Side-chain replacements in a nanobody against an EthD domain-containing protein

The target is an EthD domain-containing protein from Dothideomycetes.

Target sequence: MSAQGTQAIVLYPRKDGAKFDIDYYHATHMPLAKNTWTKHGLKGFTVIQLAPDNQYSIAAILDFESQEALGNAMADPDTKKVMDDVPNFSSEKPTIVAGNVTLRG

Starting nanobody, numbered sequentially like the target: EVQLVESGGGVVQPGRSLRLSCAASGFTVSDYYMHWVRQAPGKGLEWIGNIFDGGVKVYNPSLKSLVTISRDDSTNTLYLQMNSLRAEDTAIYYCARLVSDDDDEKKDYWGKGTLVTVSS

Co-folded model of the target and the binder:
Amino acid sequence: MSAQGTQAIVLYPRKDGAKFDIDYYHATHMPLAKNTWTKHGLKGFTVIQLAPDNQYSIAAILDFESQEALGNAMADPDTKKVMDDVPNFSSEKPTIVAGNVTLRG
Amino acid sequence: EVQLVESGGGVVQPGRSLRLSCAASGFTVSDYYMHWVRQAPGKGLEWIGNIFDGGVKVYNPSLKSLVTISRDDSTNTLYLQMNSLRAEDTAIYYCARLVSDDDDEKKDYWGKGTLVTVSS
Repeated sequence: MSAQGTQAIVLYPRKDGAKFDIDYYHATHMPLAKNTWTKHGLKGFTVIQLAPDNQYSIAAILDFESQEALGNAMADPDTKKVMDDVPNFSSEKPTIVAGNVTLRG
Repeated sequence: EVQLVESGGGVVQPGRSLRLSCAASGFTVSDYYMHWVRQAPGKGLEWIGNIFDGGVKVYNPSLKSLVTISRDDSTNTLYLQMNSLRAEDTAIYYCARLVSDDDDEKKDYWGKGTLVTVSS
């Protein structure tokens, strides 16, 4: 089966003193991201809480239809609203990595 | 006036590294989303990656060579480091400033590009 799509994985670091408001993230930030990027081919997202020994505490997996879709989302002027919202729930800036999907099960 | 000037292109052998520069004038580079884009001969534009005004970076996962975007706020310059170059990396490389939500000009700015040729 040919693999399709590109995923952006947004990783928030785990560190002493770091703040992360998961309720705000679920209720406000992720809907904002969805509303901003659905027009660019965001198909869905998954938010996970990572195990306590991990250098990251929270990850969001954003499923874009292609690397071109991800690029268009990053180029959208409205993306500033999503990025400017980060201090409202996280004391730490995220690391974002992207990958092309090679298999779905 | 907003200007973006790319430099650092040239002919390099496969497997080598190259750092491209994008000197910005007329604005502060750290206040804007900055992008690198390339166009190979006979191909469309291919997004390389971006750096947000806060420093968070996103890269195109389809690129085969290792790339790193950085910026130097003291010189108002954006960089693209490319390692392990392959013939497929032959392209004109552009930097671009995109409209932010708060920018009344509502205009994207592009440099003229710098040519990278990867050839034996």

All structures and effects are computed rather than measured, and each outcome comes from comparing predicted interfaces.

The first mutant carries V to I at binder position 58, in CDR2; predicted target binding is preserved. Valine rests against target M74 and I96, and the slightly longer isoleucine keeps both while reaching L70. Binder N50 meanwhile loses its contact with target M74, which may offset the gain. The starting design remains the running best.

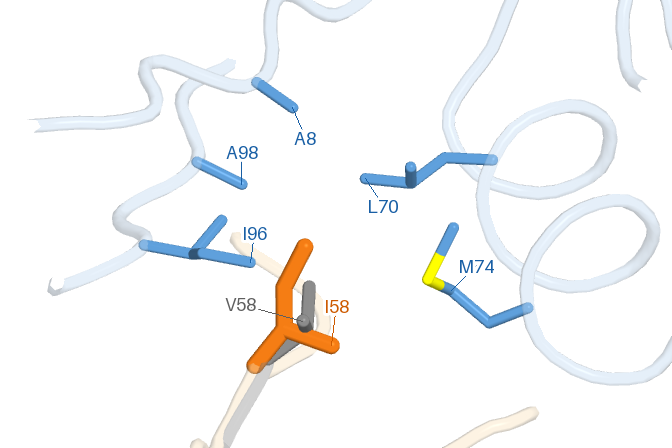
V to I at position 58, with the old side chain gray, the new one orange, and target residues including L70, M74 and I96 blue. Each close-up shows one of several predicted models, with close polar atoms joined by dashes; some don't hold up in repeat predictions, and the text doesn't count them.

If the binder takes on F to G at position 52, in CDR2, its engagement with the target is predicted to be severely impaired. The phenylalanine ring lies against target M74, T79 and M83, and without it the binder cannot be placed with confidence. Glycine has no side chain, so it probably leaves this largely hydrophobic patch uncovered and may also loosen the loop. F52 is retained.

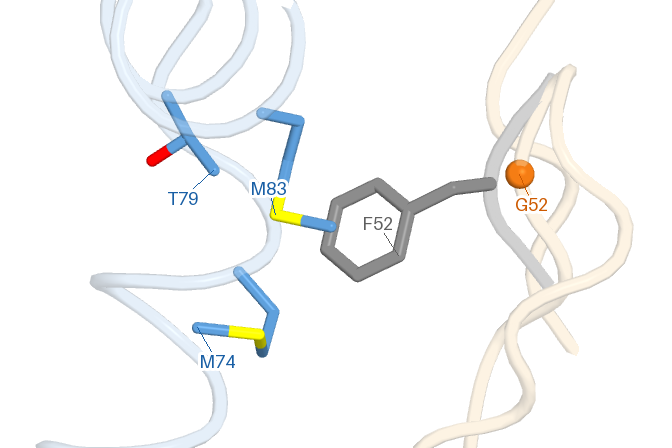
F to G at position 52, overlaid on the earlier pose, with target M74, T79 and M83.

The variant with G to N at position 54, in CDR2, and L to V at position 98, in CDR3, gains predicted affinity. Both positions keep their contacts, a backbone hydrogen bond to target K93 and packing against target A75, respectively. Elsewhere, binder V56 now meets target K93, and binder P61 meets target Q67. The nanobody may settle more closely, although neither replacement can be credited alone. Both are carried forward in the new running best.

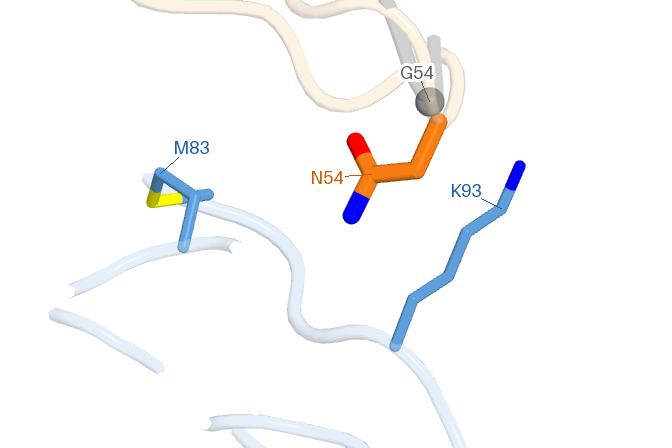
G to N at position 54, with target M83 and K93.

The next mutant carries K to S at position 106, in CDR3; predicted target binding is preserved. Neither side chain makes a consistent contact with the target, which may be why removing the charge matters little. Binder V99 loses its contact with target P77 at no evident cost. The running best is unchanged.

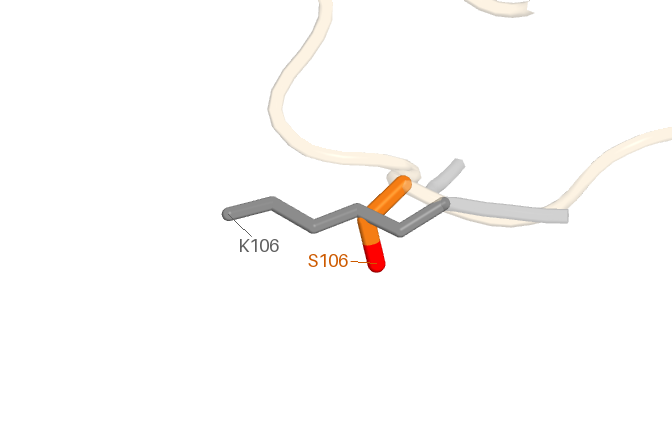
K to S at position 106, with no target residue near enough to be drawn.

If the binder takes on F to M at position 52 and V to T at position 98, its engagement is expected to be preserved. Methionine keeps target M83 but gives up M74 and T79, while threonine touches target A75 as valine does. Binder V58 and N60 gain packing against target L70 and Q67, respectively. A flexible hydrophobic side chain thus seems tolerable at 52, at least in this pairing. Neither replacement is kept.

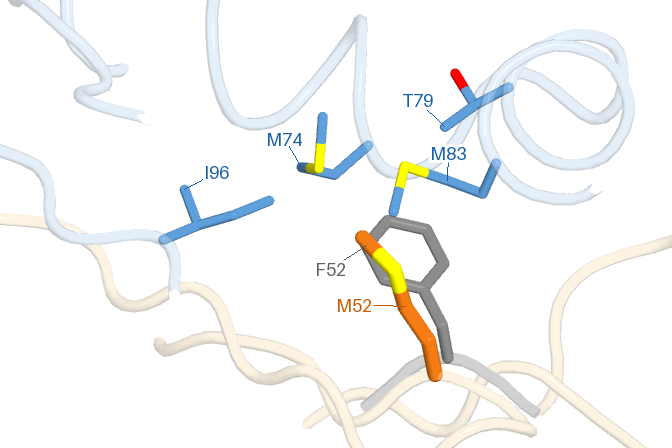
F to M at position 52, with target M74, T79, M83 and I96.

The variant with V to F at position 58 loses much of its predicted affinity. Valine fits against target M74 and I96, whereas phenylalanine yields no reliable arrangement of the complex. Since isoleucine is tolerated here, the likely difficulty is the size and rigidity of the ring. V58 stays.

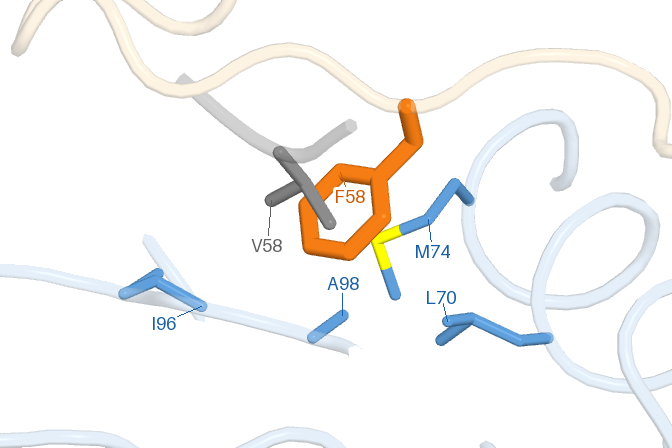
V to F at position 58, with target L70, M74, I96 and A98.

Another mutant carries V to Y at position 58; predicted target binding is greatly diminished. The packing against target M74 and I96 again gives way to an uncertain placement. That both aromatic residues behave alike suggests a site with room for an aliphatic side chain and little more. The running best keeps valine.

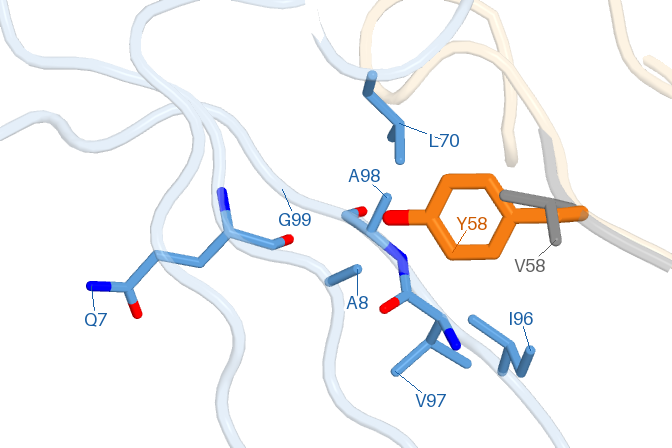
V to Y at position 58, overlaid on the earlier pose, with target residues including L70, I96 and A98.

If the binder takes on F to R at position 52 and D to W at position 101, in CDR3, its engagement is predicted to be severely impaired. In the running best, F52 covers target M74, T79 and M83, while binder D101 touches target K80 and K81 near the like-charged D78. The mutant has no dependable pose. Arginine would bring charge to a hydrophobic patch, and tryptophan would put bulk in place of an acid beside two lysines, but their effects cannot be separated. Both are dropped.

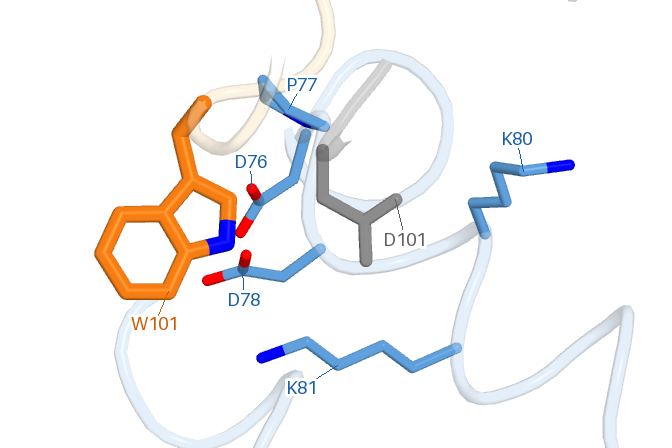
D to W at position 101, overlaid on the earlier pose, with target residues including D78, K80 and K81.

The variant with F to I at position 52 and V to Y at position 98 suffers a large loss of predicted affinity. The original residues contact the target's M74, T79 and M83 patch and its A75, respectively, but the new complex is too uncertain for contacts to be assigned. Branched isoleucine may cover the patch poorly, tyrosine may crowd target A75, or both. The running best stands.

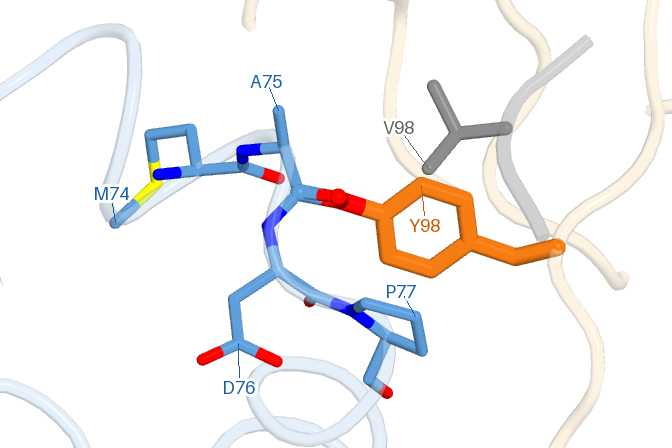
V to Y at position 98, with target M74, A75, D76 and P77.

The next mutant carries Y to D at position 32, in CDR1; predicted target binding is enhanced. Neither residue holds a steady contact with the target, so the effect appears indirect. Neighboring binder Y33 gains a hydrogen bond to the backbone of target M74, and binder S100 and K106 come against target P77. In exchange, binder H35 loses target M74 and A75, and binder V98 also loses A75. The loops may shift, though the contacts alone do not explain the net benefit. D32 joins the running best.

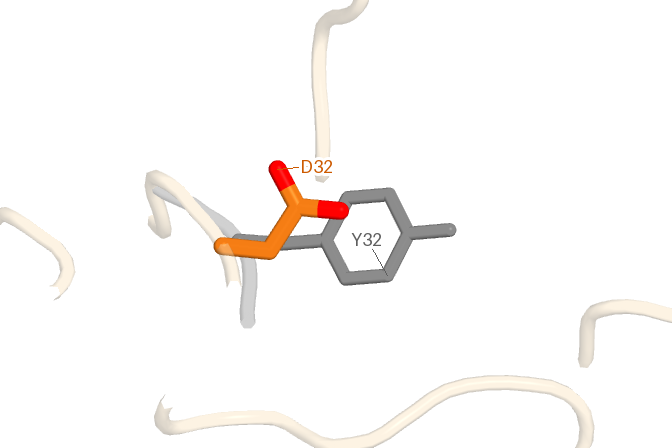
Y to D at position 32, with no target residue near enough to be drawn.

If the binder takes on F to Y at position 52 and N to D at position 54, its engagement is expected to be severely impaired. Beforehand, F52 lies on the patch around target M83, and N54 makes a backbone hydrogen bond to target K93; afterward, no convincing pose emerges. Burying the tyrosine hydroxyl could be costly, as could adding an acid next to binder D53, which already lies near target D84. The cause is not isolated, and neither replacement is kept.

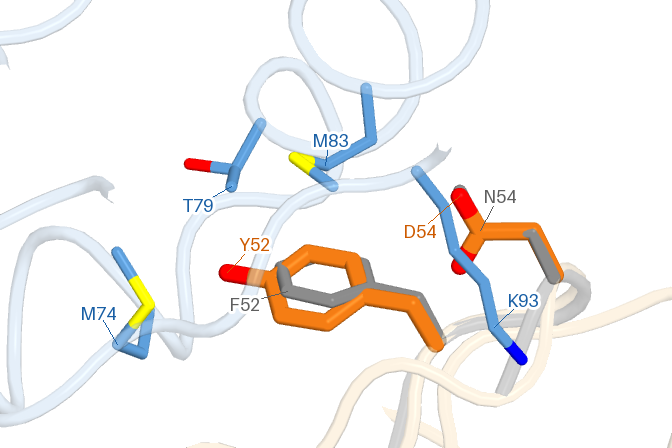
F to Y at position 52 and N to D at position 54, overlaid on the earlier pose, with target M74, T79, M83 and K93.

The variant with Y to N at position 33, in CDR1, gains predicted affinity. Asparagine keeps the hydrogen bond to the backbone of target M74 while giving up the ring's packing against M74 and T79. Binder H35 regains target M74 and A75, and binder V98 regains A75, although binder N50 slips away from M74. A smaller polar side chain plausibly supplies the hydrogen bond while letting its neighbors approach the target helix. This mutant becomes the running best.

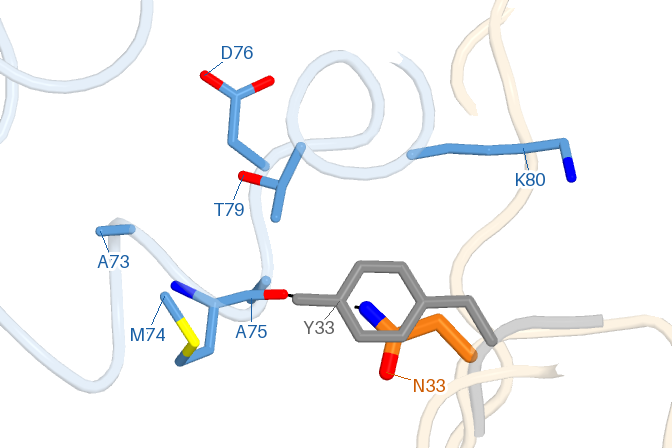
Y to N at position 33, with target residues including M74, A75 and T79.

Another mutant carries N to D at position 50, in CDR2; predicted target binding is diminished. Asparagine only grazes target M74, whereas aspartate lies against it. However, binder N33 loses its hydrogen bond to that residue's backbone, and binder H35 loses its packing there. Binder K106 gains a salt bridge to target D76 but also approaches the like-charged target K39. A charge beside the hydrophobic methionine probably disturbs the surrounding contacts. N50 is retained.

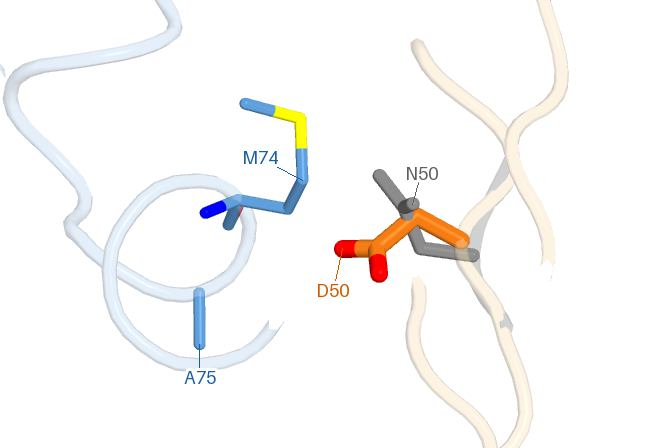
N to D at position 50, with target M74 and A75.

If the binder takes on V to Y at position 56, in CDR2, its engagement is predicted to be impaired. Valine touches target M83, K93, P94 and I96, and tyrosine keeps all but I96. Binder V58 gains target L70, evidently without making up the difference. The compact valine seems to fit against the target strand better than a long aromatic side chain, and it stays in the running best.

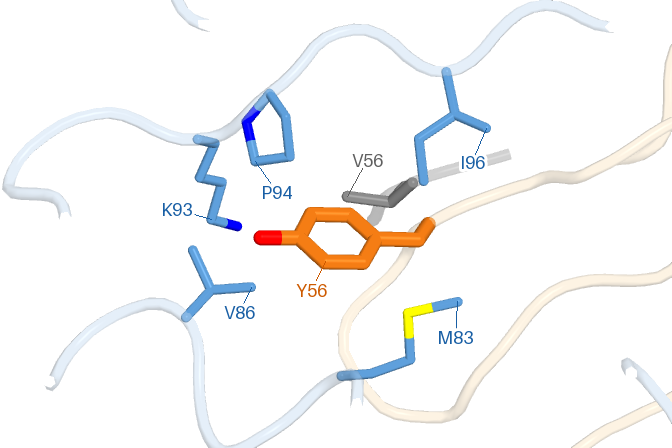
V to Y at position 56, with target residues including M83, K93, P94 and I96.

The variant with S to N at binder position 100, in CDR3, keeps its predicted affinity. Serine only brushes target P77 and K80, while asparagine rests on P77 and forms a hydrogen bond to target D78. Binder N50 regains target M74, but binder V98 loses target A75. The new hydrogen bond may do little more than replace one made with water. The replacement is not carried forward.

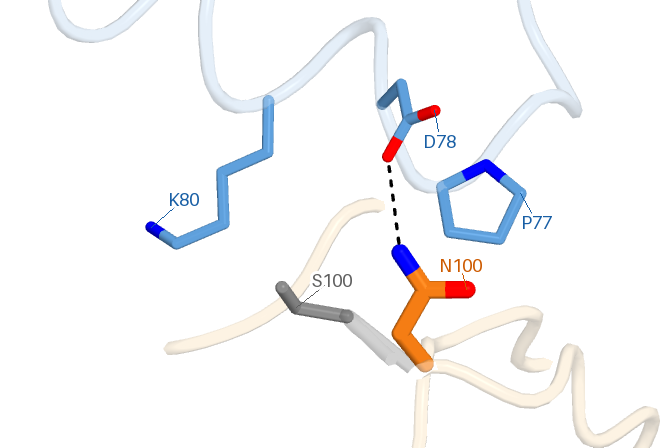
S to N at binder position 100, with target P77, D78 and K80.

The next mutant carries V to N at position 98; predicted target binding is preserved. Valine contacts target A75 and P77, and asparagine keeps only A75. Binder N50 meets target M74, and binder K106 pairs with target D76 while nearing target K39. Together with the earlier threonine mutant, this suggests that position 98 accepts modestly sized side chains of either polarity. The running best keeps V98.

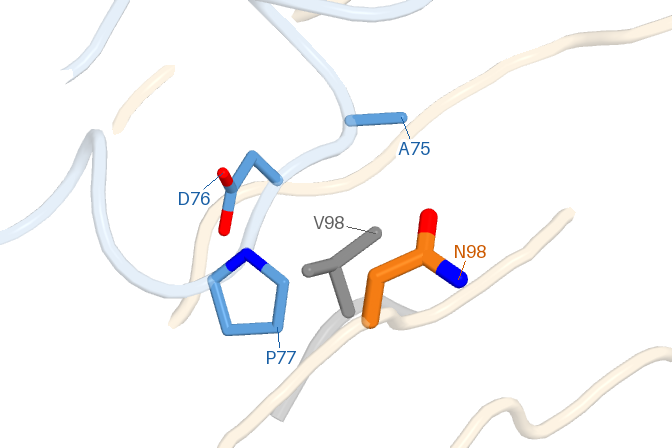
V to N at position 98, with target A75, D76 and P77.

If the binder takes on N to G at position 50 and F to E at position 52, its engagement is expected to be severely impaired. N50 makes only glancing contact with target M74, whereas F52 covers target M74, T79 and M83. The mutant cannot be positioned reliably. An acid in place of the ring is a plausible cause, although the glycine may contribute. Both replacements are discarded.

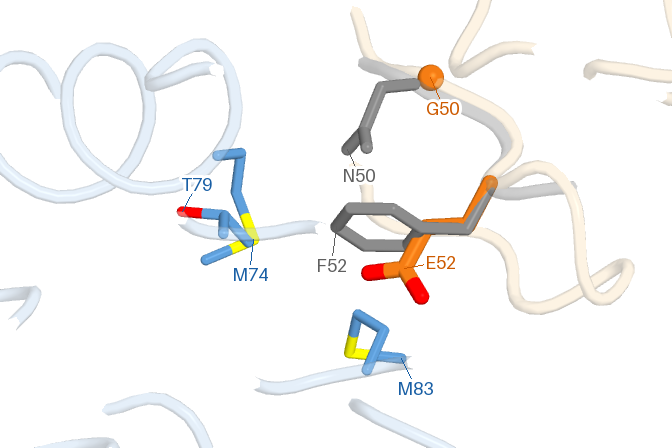
N to G at position 50 and F to E at position 52, overlaid on the earlier pose, with target M74, T79 and M83.

The variant with K to S at position 106, now made alongside D32 and N33, keeps its predicted affinity. As before, neither lysine nor serine has a lasting contact with the target, consistent with a peripheral position. The running best is unchanged.

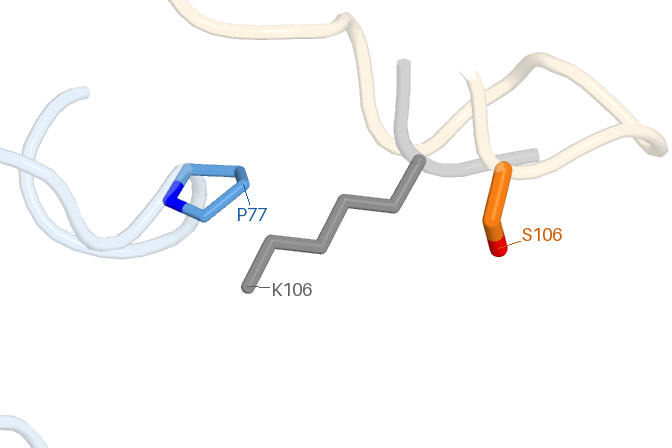
K to S at position 106, with target P77.

The overall best design carries Y to D at position 32, Y to N at position 33, G to N at position 54 and L to V at position 98. Its predicted binding is far better than that of the starting nanobody, and its interface is modelled with confidence.

Final sequence: EVQLVESGGGVVQPGRSLRLSCAASGFTVSDDNMHWVRQAPGKGLEWIGNIFDNGVKVYNPSLKSLVTISRDDSTNTLYLQMNSLRAEDTAIYYCARVVSDDDDEKKDYWGKGTLVTVSS

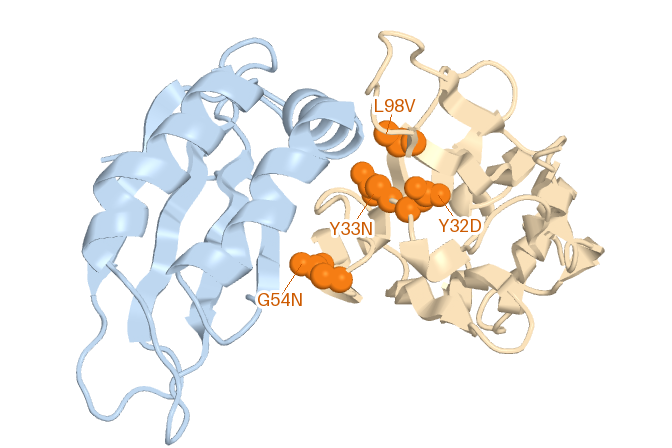
The final complex, with the target pale blue, the binder pale orange, and side chains that differ from the start as orange spheres.

For this target, the predictions favor well-fitted hydrophobic side chains in CDR2 over target M74, M83 and I96. Binder position 52 suits phenylalanine, with methionine tolerated in one pairing, position 56 suits valine, and position 58 suits valine or isoleucine. Beside this core, they favor a small hydrogen-bonding residue at 33, aspartate over tyrosine at 32, and a modest side chain at 98. Asparagine at 54 is favored together with valine at 98.

Several binder residues that are never varied complete the modelled interface. H35 and W47 lie against the helix bearing target M74, D53 forms a salt bridge with target K80, and framework residues N60, P61 and S62 engage the surface around target Q67 and N100.

The predictions disfavor aromatic residues at binder position 58, tyrosine at 56, aspartate at 50 and glycine at 52. Arginine, glutamate, isoleucine and tyrosine at 52 also warrant caution, although each appears only with a second replacement. The changes tried at binder positions 100 and 106 make little predicted difference, even when they add a hydrogen bond.